# Side-chain substitutions in a minibinder against RPAC1

The target was RPAC1, a subunit of DNA-directed RNA polymerases I and III.

Target sequence: MTNSKLPENVELLRTRVASGSDYPHQYPAIDNSFNLEEFKKNFKVKIQRLSKHSVEFDLIGIDASIANAFRRIMIAEVPTMAIEKVYVMNNTSIIQDEVVAHRLGLIPILADPKEFDYMTEDGGPTDLNTLVFRLKKKCEFNPEASPDETDPHKKYINSYVYSKDLIWEPKGNQEEKFANNPPRPVHDDIVIAKLRPGQEMEMELHCQKGVGREHAKWSPVATASYRLLPEITILEPITDSQGGQPP

Starting binder sequence: HHLSRGERRELHELARSAAIIVVAAKRGIQRGVDPDAIKQVAKENEEDPVEALEAIERFLEAQ

Predicted structure:
Amino acid sequence: MTNSKLPENVELLRTRVASGSDYPHQYPAIDNSFNLEEFKKNFKVKIQRLSKHSVEFDLIGIDASIANAFRRIMIAEVPTMAIEKVYVMNNTSIIQDEVVAHRLGLIPILADPKEFDYMTEDGGPTDLNTLVFRLKKKCEFNPEASPDETDPHKKYINSYVYSKDLIWEPKGNQEEKFANNPPRPVHDDIVIAKLRPGQEMEMELHCQKGVGREHAKWSPVATASYRLLPEITILEPITDSQGGQPP
Amino acid sequence: HHLSRGERRELHELARSAAIIVVAAKRGIQRGVDPDAIKQVAKENEEDPVEALEAIERFLEAQ
């Protein structure tokens, strides 16, 4: 078992180091310097596992510093779409607007950031830089519940607000553009709020393109980890084979 | 490392492109793209990782 655990939204990164030995560089008949063109020739990507919750792949022909750079880039530099602006039309729940807005920003959104421009200081929202979701829920007593019912799901109507309650409101040409892959929350069951009879929420939510370096909500991964596979490094030719395992 | 400034930038951009495409593949699976289809595209091009990444990107865009 590896030292890392794979909870939901955690990606396991595996790397295989083909070189990077501590062998002395003072050996003049052997060029130990890194060669970019040879690296490009020997670099390979092998996808091991893909699932809704994790990606596992091997990067072959890299050293630990490049593997760590890849991990940091995954966390900080990959663009995503996330809720950034929350316009509150009504919130009579007991949960403060700022707390709800923070929770909304952390909901993973299934949308392709390549289809969007970054928001600019000079411009406002357009169909080219913004996705709009609408949230509207009102909790009421369930008139069909027995008087002694205690389960909120049976006692009330709309007692929970979930991520699936975020409804995409297409703008401009978006409905046609995204017809086959409509933007939506990745998970249907994230609880945003609990309501009691008479309480309601109505909000307009604007998703924007961003990167994890600016705020963790834009990071496409909650964590990223890697481990180096066992390495056999050959700084001088061996007469019988590659000196161990194939890459 | 013994890389020039230009070579470091080139490796960084390759790693960034790879990271973007890996995340795009994850997004495709979340949309319902068959994971085995993505793996097959990667396997068909595994001898050239730049072409494998570009092939995955084109496949995902066609879905």
């Amino acid at each position: 078992m590896t030292n890392s655990k794979l909870p939901e939204n955690v990606e396991l990164l595996r790397t295989r180091v083909a070189s990077g030995s501590d062998y002395p560089h003072q050996y003049p008949a052997i060029d130990n310097s890194f060669n970019l063109e040879e690296f490009k020739k020997n670099f390979k990507v092998k996808i091991q596992r893909l699932s809704k919750h994790s990606v596992e792949f091997d990067l072959i022909g890299i050293d630990a510093s490049i593997a760590n750079a890849f991990r940091r880039i995954m966390i900080a530099e990959v663009p995503t779409m996330a809720i950034e602006k929350v316009y509150v039309m009504n919130n009579t729940s007991i949960i403060q607007d700022e707390v709800v807005a923070h929770r909304l920003g952390l909901i993973p959104i299934l949308a392709d950031p390549k289809e969007f421009d970054y928001m600019t200081e000079d411009g406002g929202p357009t169909d080219l830089n913004t996705l709009v979701f609408r949230l509207k829920k009102k909790c009421e007593f369930n008139p069909e519940a027995s008087p002694d019912e205690t389960d909120p799901h049976k006692k009330y109507i709309n007692s929970y607000v979930y991520s699936k309650d975020l409804i995409w409101e297409p703008k401009g040409n978006q409905e046609e553009k995204f017809a086959n892959n409509p933007p939506r929350p990745v998970h249907d069951d994230i609880v945003i709020a609990k309501l009691r009879p008479g309480q309601e929420m109505e909000m307009e939510l604007h998703c924007q393109k961003g990167v994890g370096r600016e705020h963790a909500k834009w990071s496409p991964v909650a964590t990223a980890s890697y481990r180096l596979l066992p390495e056999i490094t050959i700084l001088e030719p061996i007469t019988d084979s590659q000196g161990g395992q194939p890459p | 490392h013994h890389l020039s400034r230009g070579e470091r930038r080139e490796l960084h951009e390759l790693a960034r492109s790879a990271a973007i495409i890996v995340v795009a593949a994850k997004r495709g699976i979340q949309r319902g793209v068959d994971p085995d289809a993505i793996k097959q595209v990667a396997k068909e091009n595994e001898e050239d990782p730049v072409e494998a990444l570009e092939a995955i990107e084109r496949f995902l865009e066609a879905q």

Every structure and every effect on binding described here was predicted by computation, not measured.

## Helix 1 and the N-terminal loop

The first step, A15L in the binder's helix 1, was predicted to improve binding. Ala15 had only grazed the target's Phe70 and Ile73, whereas leucine settled against both and reached Ile66 too. The longer nonpolar side chain probably filled hydrophobic space that a methyl group had left open. This variant became the working design.

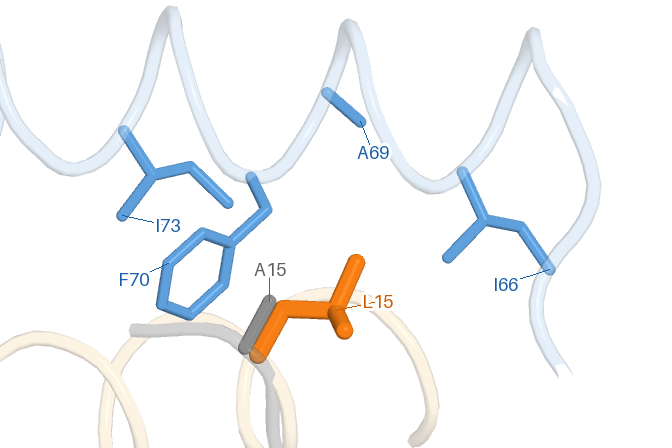
A15L beside target Ile66, Phe70 and Ile73, with the old side chain in gray, the new one in orange and target residues in blue. These views use one predicted model apiece and draw its polar contacts as dashes; only those that persist from model to model count as bonds in the text.

R31K, at the far end of helix 1, left computed binding about where it was. Arginine had rested against the target's Asn181, and lysine kept that contact while adding Leu110. Both side chains are long, flexible and positive, and they seemed interchangeable here. Arg31 stayed.

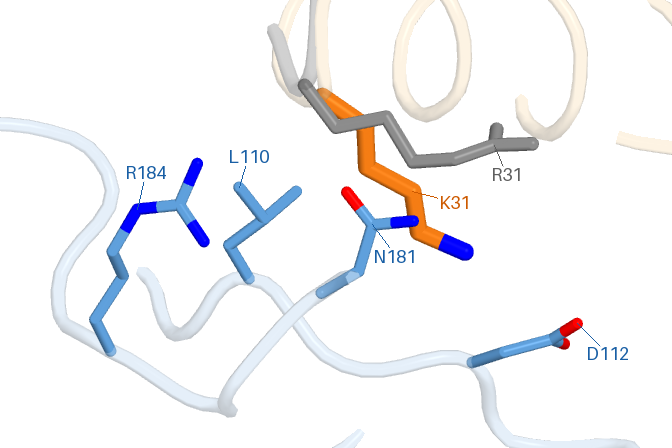
R31K with target Leu110, Asp112, Asn181 and Arg184.

With A19L, in the middle of helix 1, the binder was predicted to bind far worse. Ala19 had sat against the target's Phe70 and Met74. The leucine variant could not be placed reliably on the target, so there were no new contacts to inspect. A reasonable inference is that alanine already filled the available room, and it was retained.

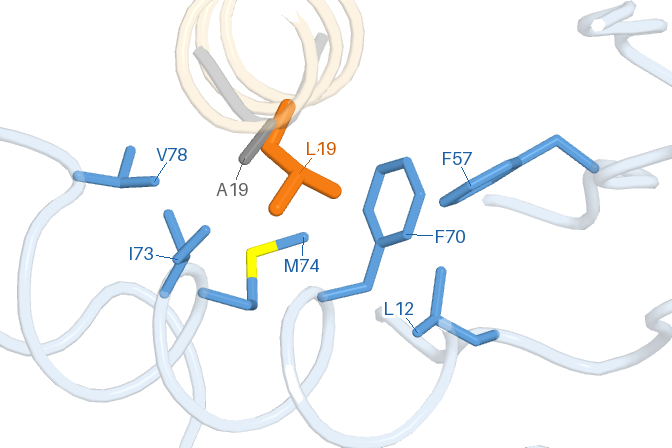
A19L among target Phe57, Phe70, Ile73, Met74 and Val78.

H1Y, at the binder's N-terminus, came out behind in the prediction and was dropped. The backbone of His1 had formed a hydrogen bond with the backbone of the target's Asn32. Tyrosine instead lay against target Phe34 and hydrogen-bonded to Asp63. Trading away the backbone pairing may have cost more than the ring gained, although the contacts alone did not settle that.

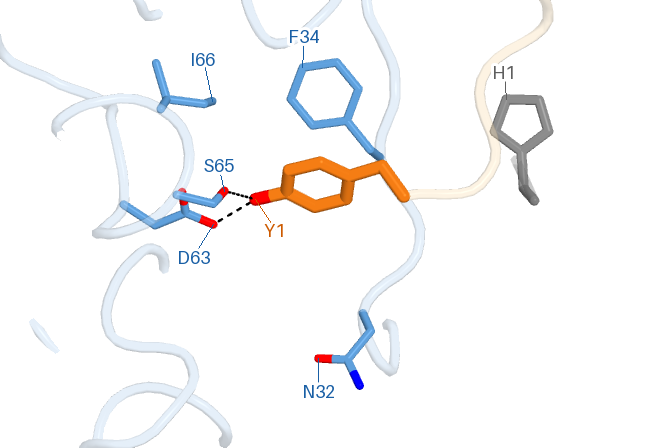
H1Y near target Asn32, Phe34 and Asp63, with the old binder superimposed on the new pose.

## Helix 3

Computed binding hardly moved with E57Y in helix 3. Glu57 had made a salt bridge with the target's Lys114, and tyrosine leaned on the same lysine. An aromatic ring can lie along a lysine's hydrocarbon stem, which may have compensated for the missing charge pair. The working design kept Glu57.

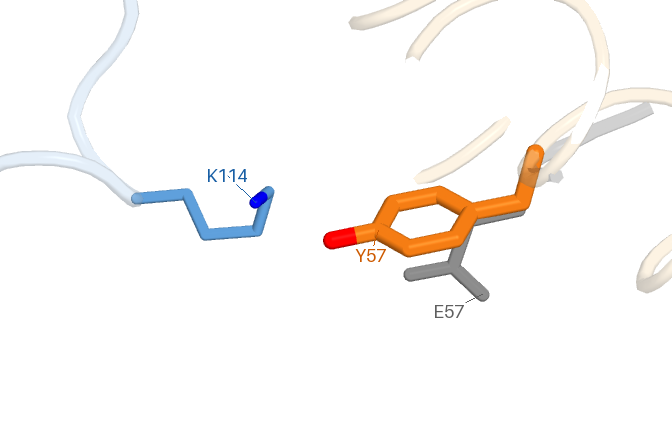
E57Y next to target Lys114.

A52Q, earlier in the same helix, came out ahead in the prediction. Ala52 had made no consistent contact with the target. Glutamine reached across to Val45 on a target strand, touching it and hydrogen-bonding to its backbone. An exposed strand backbone is a natural partner for a side-chain amide, and this added link likely explained the gain. Gln52 joined Leu15 in the working design.

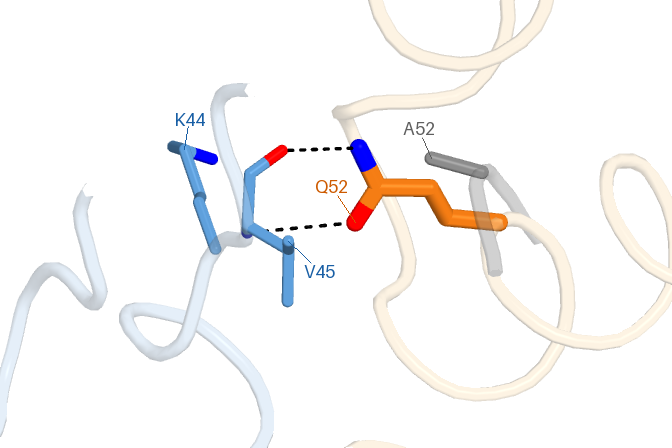
A52Q alongside target Lys44 and Val45.

The next step, Q52D, was predicted to diminish binding. Aspartate lost the hydrogen bond to the target's Val45 and only brushed that residue. Binder Leu53 picked up a contact with Val45, while binder Lys26 and Lys39 lost theirs with target Glu11 and Ile47, respectively. Aspartate is shorter than glutamine, charged and without a side-chain hydrogen-bond donor, so it was probably a poor match for the strand. Gln52 remained.

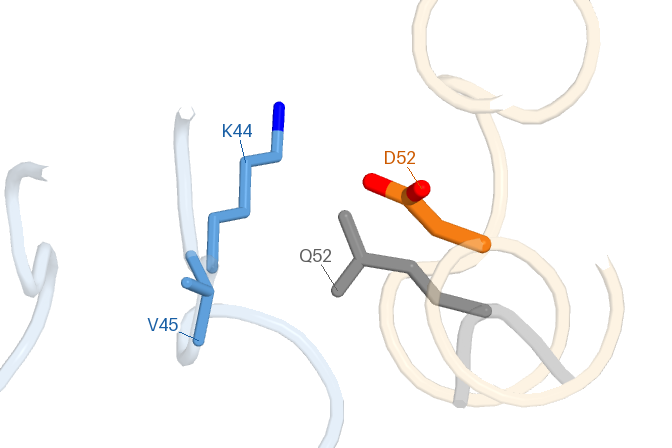
Q52D alongside target Lys44 and Val45.

E61W, near the binder's C-terminus, was expected to give a weaker binder and was not kept. The salt bridge from Glu61 to the target's Lys114 gave way to tryptophan lying against Lys114 and Glu115. Binder Lys39 also lost its hydrogen bond to the backbone of target Gln48. A bulky, largely nonpolar ring may have suited this charged surface less well than a carboxylate.

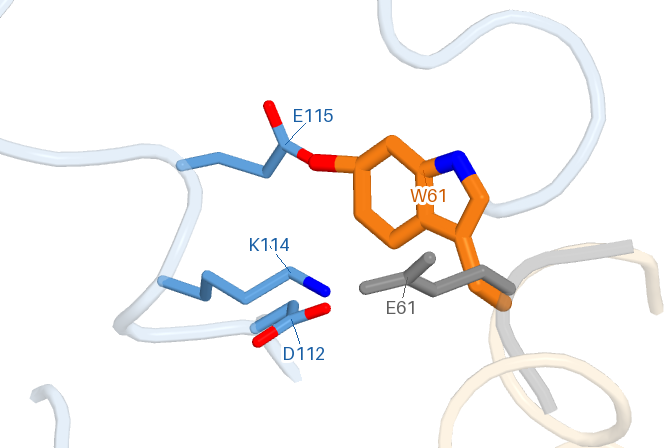
E61W with target Asp112, Lys114 and Glu115.

## Helix 1 and the loop before helix 3

Computed binding went down sharply with A19E. Glutamate kept alanine's contacts with the target's Phe70 and Met74, added Ile73 and hydrogen-bonded to the Met74 backbone. Some contacts appeared elsewhere, but binder Leu14, Leu15 and Ile20 came away from target Phe43, Phe70 and Pro79, respectively. Burying a charge was probably costly, yet uncharged leucine had also fared badly, so excess size was the simplest explanation for both. Ala19 stayed in place.

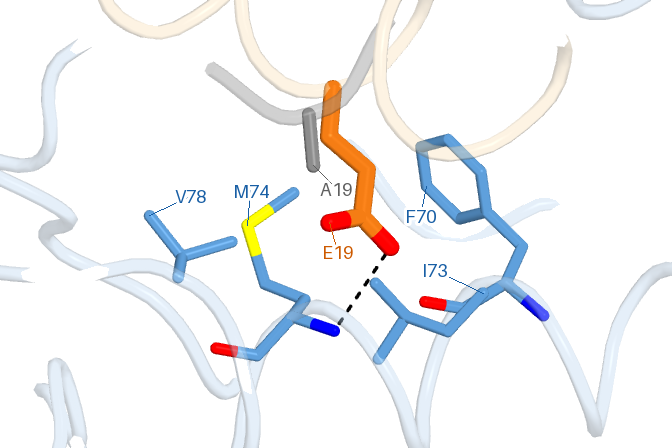
A19E among target Phe70, Ile73, Met74 and Val78.

E46Y, in the loop between helices 2 and 3, was predicted to bind about as well as the working design. Glu46 had skimmed the target's Lys44 and Lys46, and tyrosine made fuller contact with Lys44. Binder Glu47 gained a backbone hydrogen bond to that lysine, while binder Lys26 lost its salt bridge to target Glu11. These changes may have cancelled out, and the substitution was set aside.

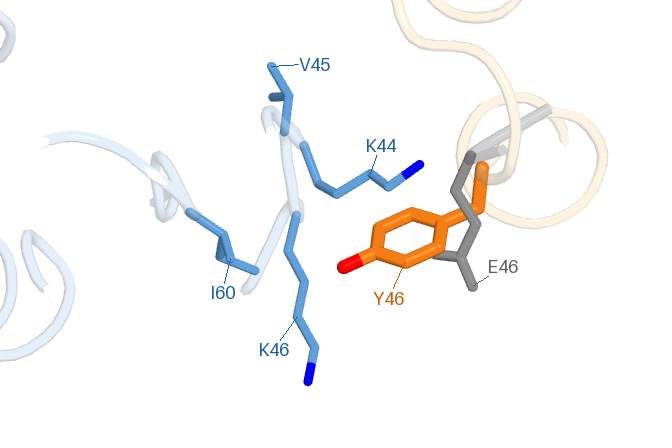
E46Y near target Lys44, Val45, Lys46 and Ile60.

I20L, in helix 1, was predicted to boost binding and was carried forward. Isoleucine had touched the target's Val78 and Pro79, while leucine touched only Val78, so the local contacts did not explain the gain. Along the helix, binder Leu14 exchanged target Phe43 for Lys40, and binder Ala18 and Ile21 met target Phe70 and Val45. Binder Leu15 and Val23 lost contact with target Phe70 and Met74. Leucine branches farther from the backbone and favors a helix more than isoleucine does, so it may have let the whole helix seat more comfortably.

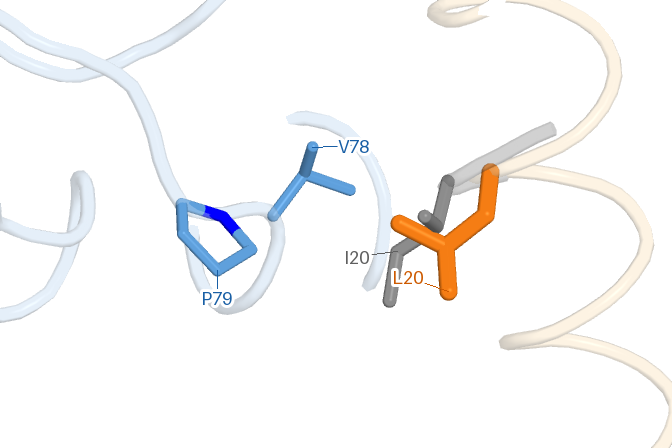
I20L beside target Val78 and Pro79.

Q30F, near the end of helix 1, came out far behind in the prediction. Glutamine had fitted against the target's Leu110 and Val186, but phenylalanine kept only Leu110. Binder Lys26 lost its salt bridge to target Glu11 and its hydrogen bond to the Pro220 backbone, and binder Arg27 lost its bond to the backbone of target Ala111. The rigid ring possibly could not fit where a slender, flexible side chain had. Gln30 was retained.

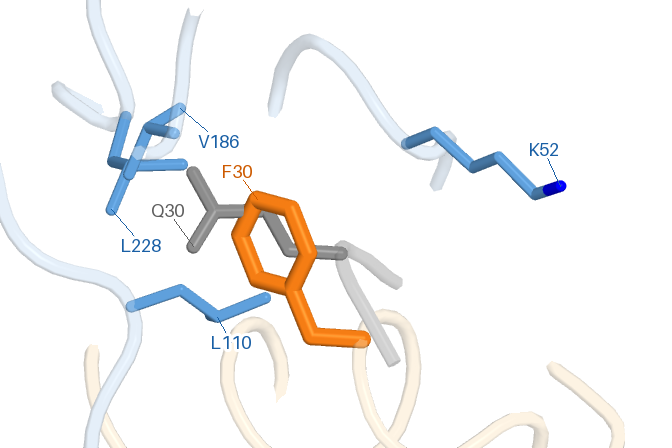
Q30F with target Lys52, Leu110, Val186 and Leu228.

## Helix 2 and its adjoining loop

A42I, in helix 2, made no appreciable difference to predicted binding. Alanine and isoleucine both rested on the target's Ile47, so the extra bulk found no new partner. Elsewhere, binder Glu10 moved away from the like-charged target Glu37, and binder Ile21 lost contact with target Val45, changes that may have offset each other. The working design kept Ala42.

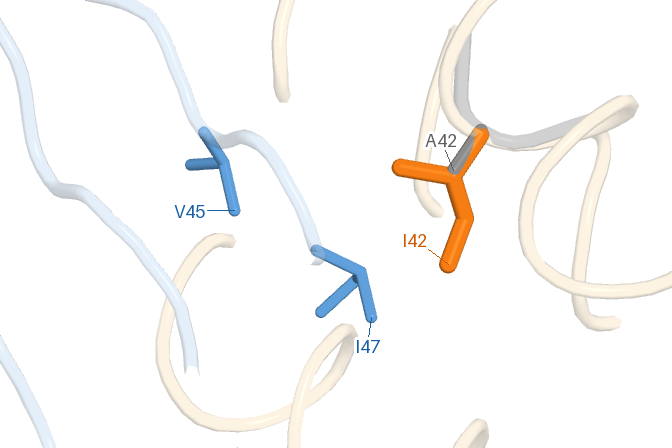
A42I next to target Val45 and Ile47.

The loop substitution E46L came out roughly level in the prediction. In the current working design Glu46 lay against the target's Lys46, and leucine contacted Lys44 as well. Since tyrosine had also changed little, this position apparently contributed little through its side chain. Glu46 stayed.

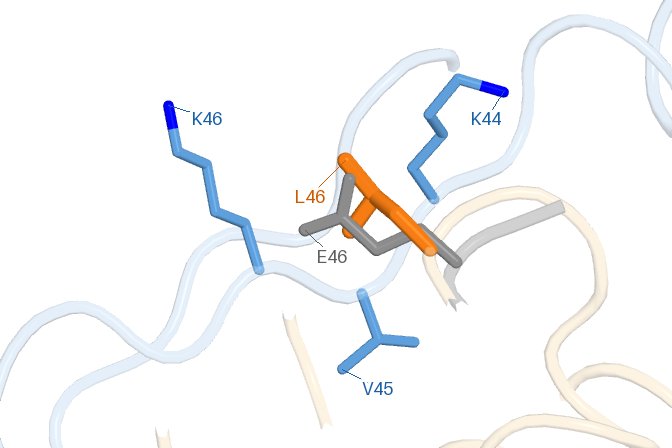
E46L near target Lys44, Val45 and Lys46.

## Back to helix 1 and the N-terminal loop

With K26L in helix 1, computed binding was essentially unchanged. Lysine had touched the target's Val55, paired with Glu11 and hydrogen-bonded to the Pro220 backbone, whereas leucine simply nestled against Ser54 and Val55. Binder Arg27 switched its hydrogen bond from the backbone of target Ala111 to that of Pro79 and stopped leaning on Asp112. Polar links must repay the cost of shedding water, which may be why nonpolar contact served equally well. This also suggested that losing the Lys26 links was not enough to explain Q30F. Lys26 was kept.

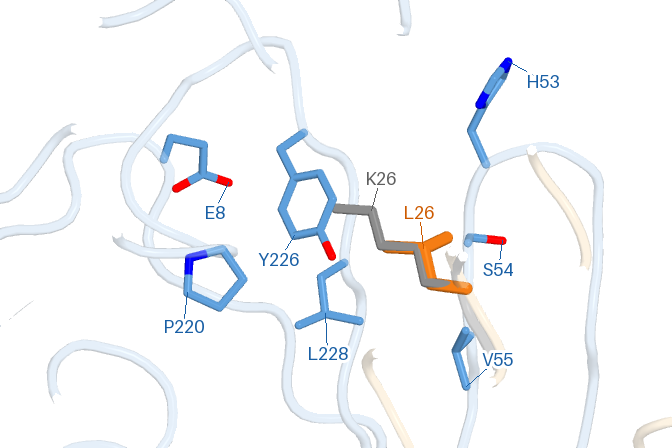
K26L among target Ser54, Val55, Pro220 and their neighbors.

L3V, in the N-terminal loop, was expected to give neither a stronger nor a weaker binder. Leucine and valine each lay against the target's Phe34, so the smaller hydrophobic side chain seemed sufficient. Leu3 remained.

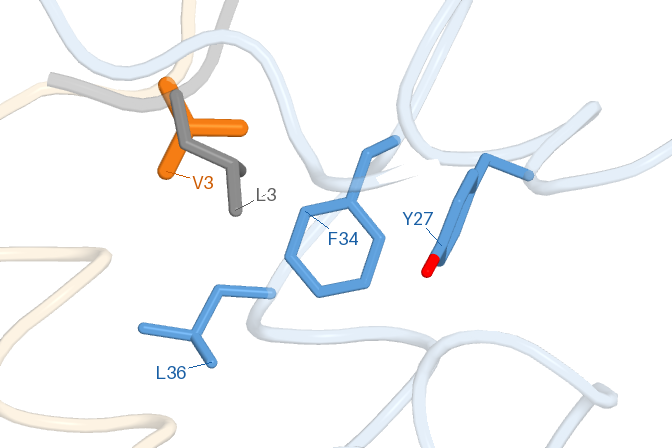
L3V with target Tyr27, Phe34 and Leu36.

## The interface as a whole

The best design of the series carried A15L, I20L and A52Q, and it was predicted to bind far better than the starting binder.

Final binder sequence: HHLSRGERRELHELLRSAALIVVAAKRGIQRGVDPDAIKQVAKENEEDPVEQLEAIERFLEAQ

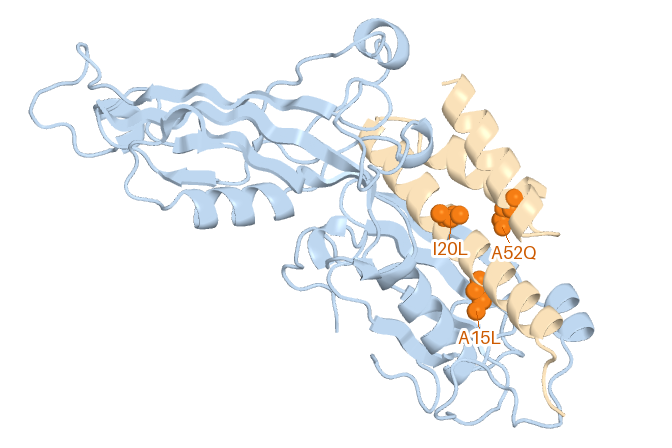
The whole final complex, with the target in pale blue, the binder in pale orange and the side chains that differ from the start as orange spheres.

The predictions favored a binder whose helix 1 closely matched the target's hydrophobic surface around Ile66, Phe70, Ile73, Met74 and Val78. On the binder, that meant leucine to fill the space at position 15, a small alanine at 19 and leucine in preference to isoleucine at 20. They also favored glutamine at binder position 52, long enough to hydrogen-bond to the backbone of target Val45, and glutamine at 30, against target Leu110 and Val186.

Binder positions 3, 26, 31, 42, 46 and 57 tolerated the substitutions tried, with no predicted benefit. The predictions argued against tyrosine at position 1, aspartate at 52 and tryptophan at 61, and most strongly against an aromatic ring at 30 or a larger side chain, charged or not, at 19.